Designing a minibinder against a MATH domain

Our target is a MATH domain-containing protein from Bilateria, or possibly just one domain of it. The site consists mostly of loops, with strands contributing R107, Y109, F124 and F161.Target sequence: MGTGVEVCHELVRAGRKLVPEGLVEARPHGPAPQAQQLERSIGLKDLAMADLEQKVLEMEASTFDGVFVWKISDFSRKRQEAVAGRTPAIFSPAFYTSRYGYKMCLRAYLNGDGTGRGTHLSLFFVLMRGPHDALLRWPFNQKVTLMLLDQNNREHVIDAFRPDVTSSSFQRPVTDMNIASGCPLFCPVSKMEAKNSYVRDDAIFIKAIVDLTGL

Our starting binder, 92 residues long: MKKLTFEEAKAVIAEAIESKALSSLEAKNSENLTVILDAFPIYDGGEEYLKFSARFYKKNSNGTTDLKEHTGIIPVENFYEVAEEVAELLEQ

Modelled complex:
């Protein structure tokens, strides 16, 4: 039953200027080489479009003042996936200390790992290879504060550190991401999930603050 | 407490393959280095693969912990290569 879409008279008029014969018939020798080539080209363009859309979303999420609030939605599903071991870690969008500053993200284990495995939220800071690293001072030496926000605004879970500048975590990146550095025992899962204070509306909020002093 | 060595990595992987289930070892290889090796068989298209994750937790003087992770999926018959890779990373 497909909709009988009348061949548009507009296509015929456009065909006079573009491809009048394009409306008449498929080419009988055609599908293997030309049709397959076009289908491959369309598939490659679809992949490129999806990749571009993802990059736009990441750019829209980015901040450029060393402060980032990471909303982790679908918390119950992501928590279950972490408990099952299917997706143990998740990463935040990138954020920056300035428009041409350090590129950074956060890495979280909602069911913990290391000494916190099964008992804690583990939370790590990650330096990423940025397009302007040559303009920056290395090792990275800015104080980092990580927070799990209390949605009742009473008692945020906070931990802060200054980089251990001898750690490779804080050297100029040579791969897309440095070794993560942070807190395996950031917050007990029991505390995180208690009393609708940190988890609310199936979401948590993690905040990072990078001290910009000297930058 | 065991150290994670080439032989222990082989044993964890062999146990995962034999039991068809997750096998895991947590070892303290030094005062400031904890290593976790997880190995888990998976099936795809009628073939059996090994999914593994080796995680290296290095405790720093400032109280933070650095996490390096090495993961992969390989055919089960190549499991020896996983143990070699893990052992090589322990030497770094």

At the outset, the binder's fourth strand pairs with the target backbone at A180 and G182, while its second and third strands face the target loop carrying D113, G114 and R117. Every structure and outcome here is a model's prediction, untested by experiment. We mutate the binder and compare each candidate with the baseline, the best design so far.

1. We begin with S61→N, in a loop where the serine grazes target D164. The predicted verdict is neutral for binding, and the baseline stands. Asparagine also just brushes D164, so trading one small polar group for another seems to matter little, although binder I36 gains a contact with D113.

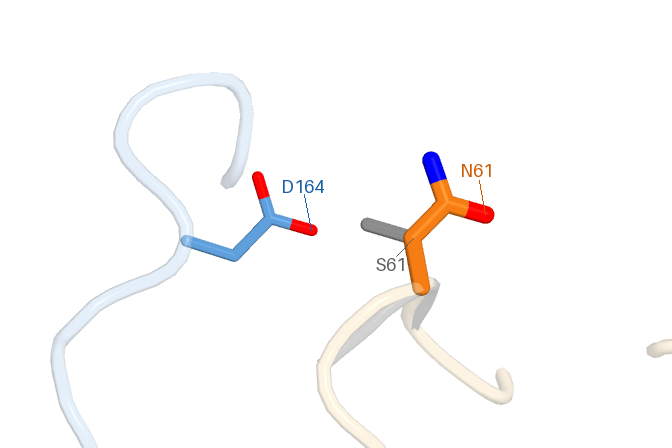
S61→N beside target D164, with the old side chain in gray, the new one in orange and target residues in blue. In every panel, a dashed line is a polar contact in that particular model; the text counts only contacts that most of the models share.

2. Next is D44→Y, on the second strand, where the aspartate makes no lasting contact with the target. There is reason to expect stronger binding, and this becomes the baseline. The tyrosine makes no lasting contact either, but the binder repositions, bringing its I36 against target R117, F40 against R86 and R55 against Y109. The benefit may therefore be indirect.

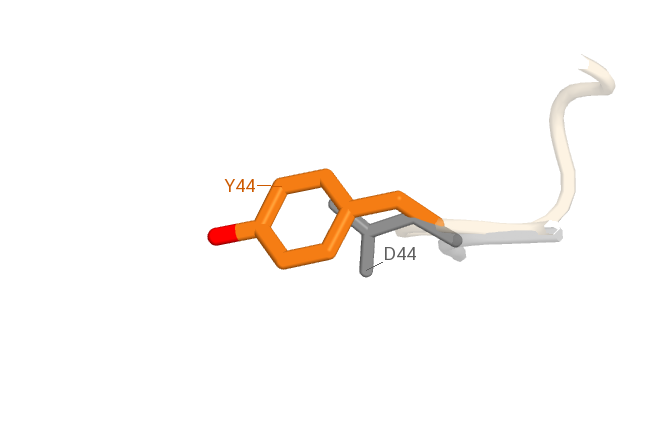
D44→Y, with the old binder laid onto the new pose and no target residue close enough to draw.

3. This candidate combines S61→K and L67→M. The serine skims target D164; the leucine, on the fourth strand, rests against R107, Y109 and F124 and pairs its backbone with A180. The prediction is a probable improvement, and we carry both forward. Lysine leaves D164, while methionine retains only R107 and the backbone bond. The pose moves, and binder E85 loses target V5. These losses don't explain the gain, and we cannot credit either mutation alone.

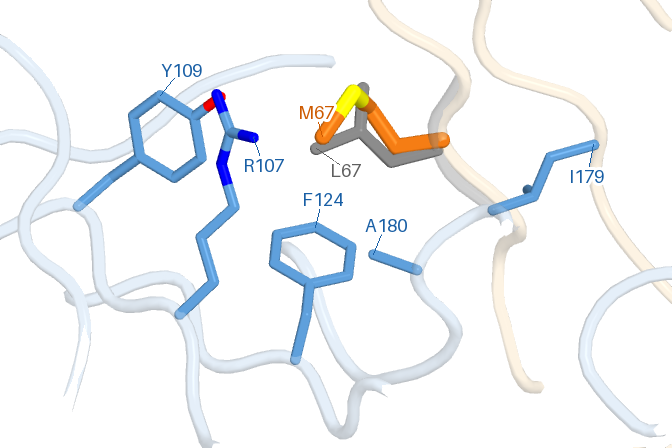
L67→M with target R107, Y109, F124, I179 and A180.

4. Now take R55→E, on the third strand. The arginine lies against target Y109 and D113, forming a salt bridge with D113 despite the like charge of R117 nearby. The computed verdict is strongly destabilizing for binding, so we keep arginine. The model cannot place this candidate reliably. Presumably, reversing the charge turns attraction to D113 into repulsion.

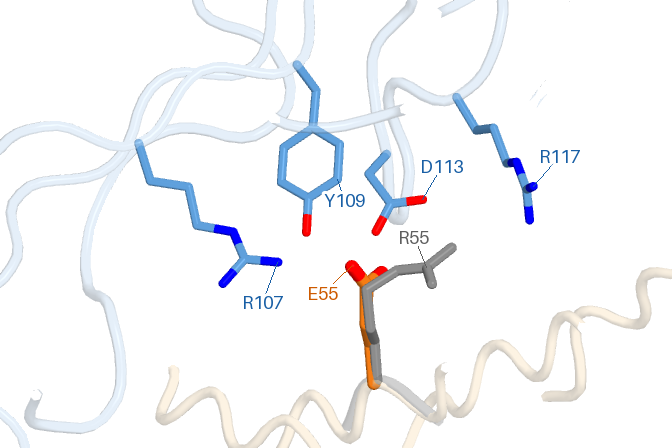
R55→E laid onto the earlier design's pose, with target R107, Y109, D113 and R117.

5. With L25→V, we shorten a first-strand residue that has no persistent target contact. We can expect stronger binding, and valine joins the baseline. It too stays clear of the target, though the pose changes. The contacts offer no explanation; perhaps valine's preference for strands helps the binder's own sheet.

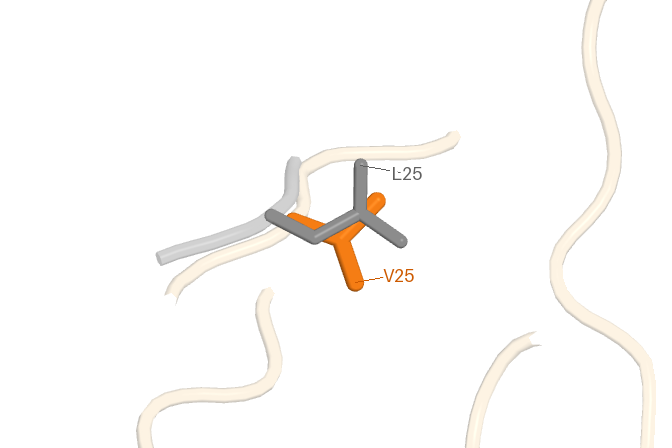
L25→V, with no target residue near enough to show.

6. I36→S replaces a second-strand side chain nestled against target G114 and R117. On this target the model predicts a probable impairment, and isoleucine stays. Serine touches neither consistently. As the binder moves, its K51 and Y57 gain hydrogen bonds to the backbone of R86 and G114, respectively, and M67 meets Y109, but Y57 leaves F124. The new contacts apparently cannot replace isoleucine's fit against the loop.

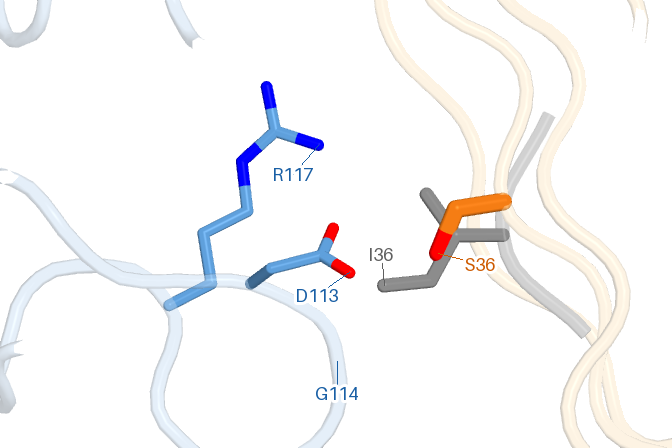
I36→S with target D113, G114 and R117.

7. Consider E26→R, on the first strand, where glutamate only grazes target G114. The predicted verdict is destabilizing for binding, leaving the baseline unchanged. Arginine hydrogen-bonds to the G114 backbone, and binder T34 also reaches G114 in an altered pose. Added contacts need not help: a positive charge near target R117 may cost more than they return.

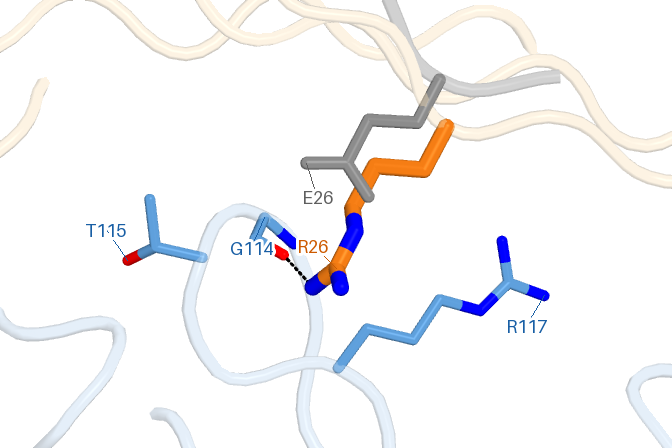
E26→R with target G114, T115 and R117.

8. On the fourth strand we try D66→M. The aspartate hydrogen-bonds to target S167, S169 and S181 and leans on I179. There is reason to expect much weaker binding, and we retain aspartate. No dependable pose emerges. A carboxylate suits this cluster of serine hydroxyls, and methionine probably cannot satisfy them.

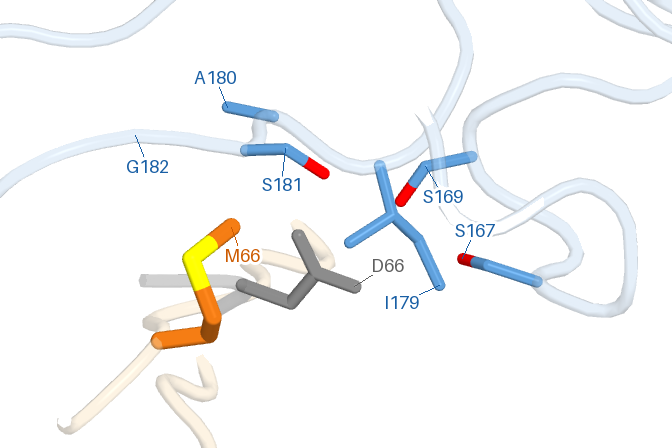
D66→M with target S167, S169, S181 and neighboring residues.

9. Here we pair I74→L with E88→I. The fourth-strand isoleucine brushes target C8, while the glutamate, in the second helix, has no stable target contact. The prediction is a probable large impairment, and we keep neither. Leucine settles against K17 and L18, and I88 stays out of contact. The binder shifts, with its M67 reaching target F124 as Y57 loses it. That rearrangement may be costly, but we cannot separate the mutations.

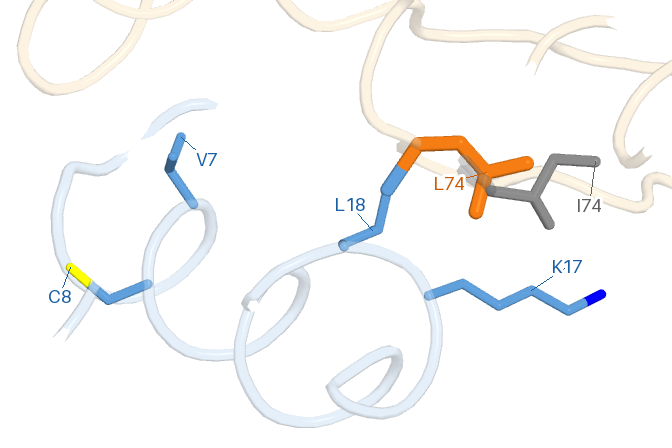
I74→L with target V7, C8, K17 and L18.

10. We return to the isoleucine lying against target G114 and R117, now with I36→L. The computed verdict is strongly destabilizing for binding, so the baseline holds. Leucine keeps R117 but not G114. In the altered pose, binder M67 gains Y109 and F124, while L22 loses G85 and Y57 loses F124. Since serine also falls short, the position seems to need isoleucine's particular shape, beyond mere hydrophobicity.

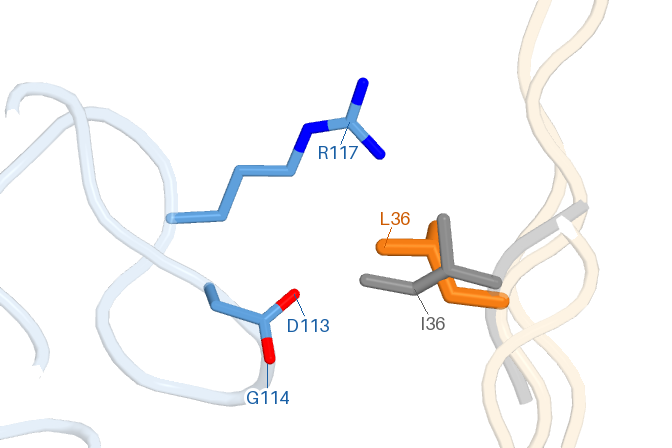
I36→L with target D113, G114 and R117.

11. D38→N changes the second-strand aspartate that forms a salt bridge with target R117. We should expect far weaker binding, and aspartate remains. The model finds no trustworthy placement. Asparagine is nearly the same size but neutral, which suggests that the charge itself matters.

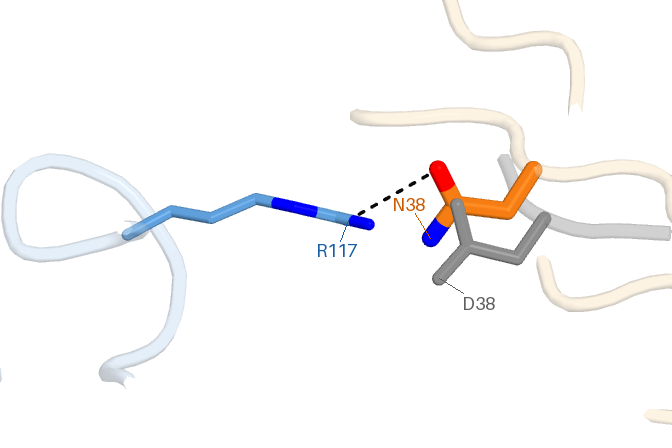
D38→N with target R117.

12. In I73→N, we change a fourth-strand residue resting on target L11. The model calls this a probable large impairment, and we set it aside. Asparagine loses that contact and the binder moves, although its M67 gains Y109 and F124. A polar amide is likely a poor partner for leucine, and may also favor the strand less.

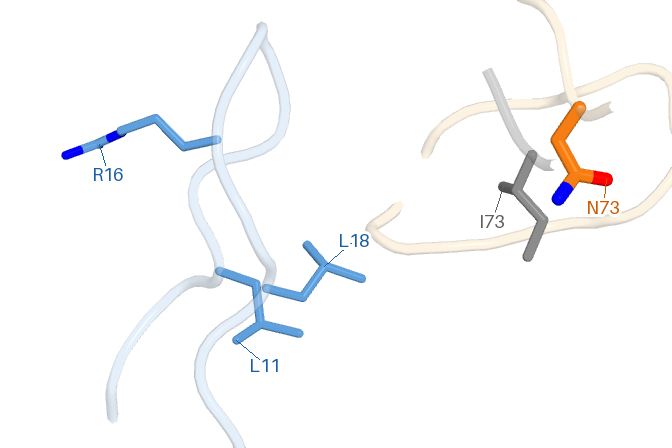
I73→N with target L11, R16 and L18.

13. A21→G removes a methyl group from a loop residue that just reaches target R86. The predicted verdict is stabilizing for binding, and we have a new baseline. Glycine still only skims R86, though the pose adjusts. Extra backbone freedom might help the loop settle, but the contacts don't tell us.

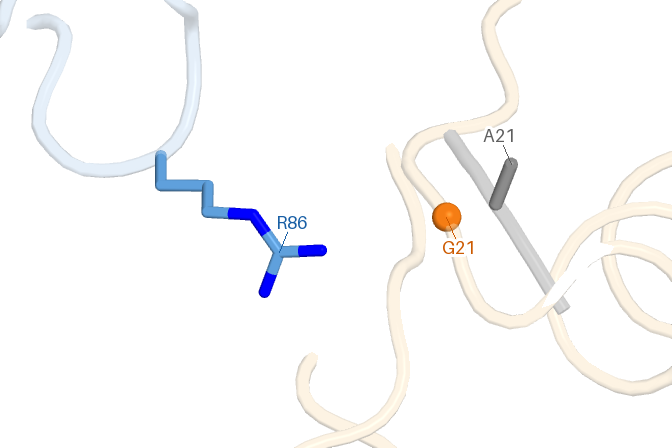
A21→G with target R86.

14. Now we try S24→Y, where the first-strand serine hydrogen-bonds to target R117. There is reason to expect much weaker binding, so serine stays. Tyrosine lies against R117 without that bond, and binder I36 loses its own contact with R117. The large ring plausibly crowds a spot suited to a small polar group.

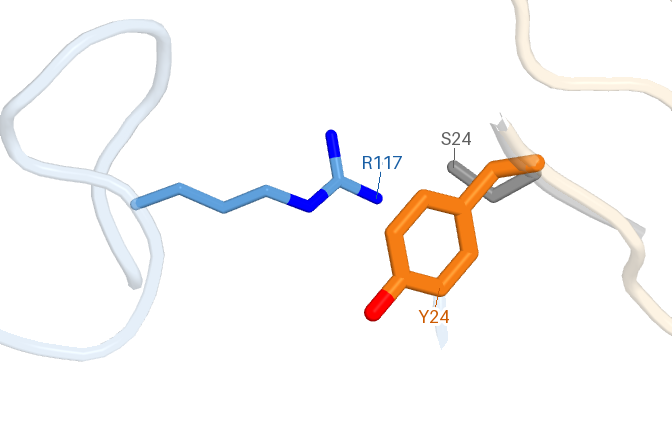
S24→Y with target R117.

15. L22→V shortens a loop residue that sits against target G85. The prediction is a probable large impairment, and we keep leucine. Valine still touches G85; binder K20 and Y57 gain hydrogen bonds to R86 and G114, respectively, and M67 meets Y109. However, binder Y57 loses F124 and D66 loses I179. Leucine's reach may help seat the wider interface.

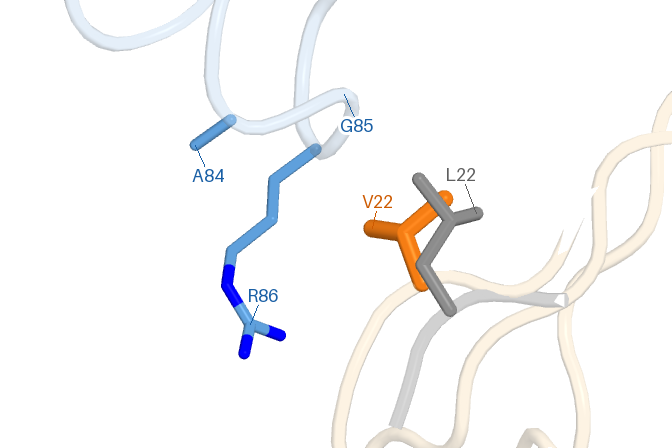
L22→V with target A84, G85 and R86.

16. I74→E changes an isoleucine that, in the current baseline, lies against target R16. The computed verdict is strongly destabilizing for binding, and the baseline stands. Glutamate forms no salt bridge with R16, or any other lasting target contact. Binder L22 also loses G85, while M67 gains Y109. Together with the leucine candidate, this hints at a preference for isoleucine's shape, though that candidate carried a second mutation.

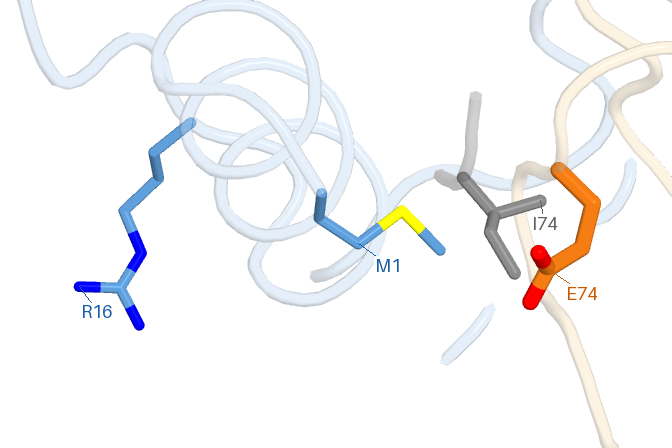
I74→E with target M1 and R16.

The best design overall is candidate 13, carrying A21→G, L25→V, D44→Y, S61→K and L67→M. It is predicted to bind far better than the starting design, with a confidently modelled interface.

Its sequence: MKKLTFEEAKAVIAEAIESKGLSSVEAKNSENLTVILDAFPIYYGGEEYLKFSARFYKKNKNGTTDMKEHTGIIPVENFYEVAEEVAELLEQ

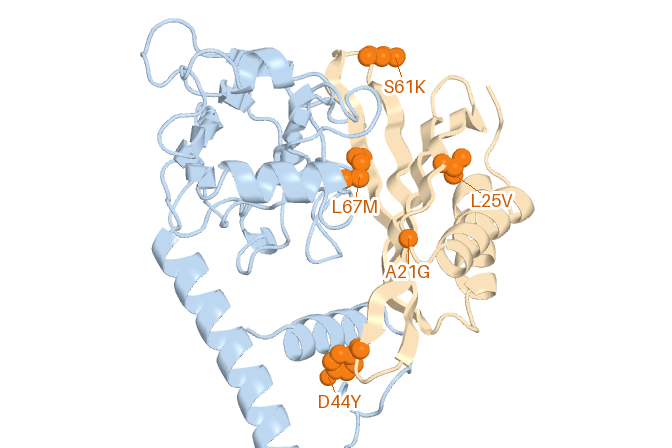
The final complex, with the target in pale blue, the binder in pale orange and side chains that differ from the start as orange spheres.

So what does this target want? The predictions favor matched charges and hydrogen bonds at the center: binder R55 opposite target D113, a negative D38 and a small polar S24 beside R117, and the D66 carboxylate among S167, S169 and S181. The modelled interface also holds the backbone pairing of binder T65 and M67 with G182 and A180, and salt bridges from E69 to R107 and E85 to R16.

Around these, the predictions favor hydrophobic side chains of specific shape: isoleucine at binder positions 36, 73 and 74, and leucine at 22. In the final model, binder Y44 reaches target C8, and Y57 spans D113, G114 and F124. Several candidates predicted to bind less well lose that F124 contact, so it seems worth preserving.

The predictions argue against removing or reversing the central charges, putting a bulky ring at binder position 24 or arginine at 26, and assuming that similar hydrophobic residues are interchangeable. The gains they favor come mostly from positions with little direct contact, with the central polar interactions left intact.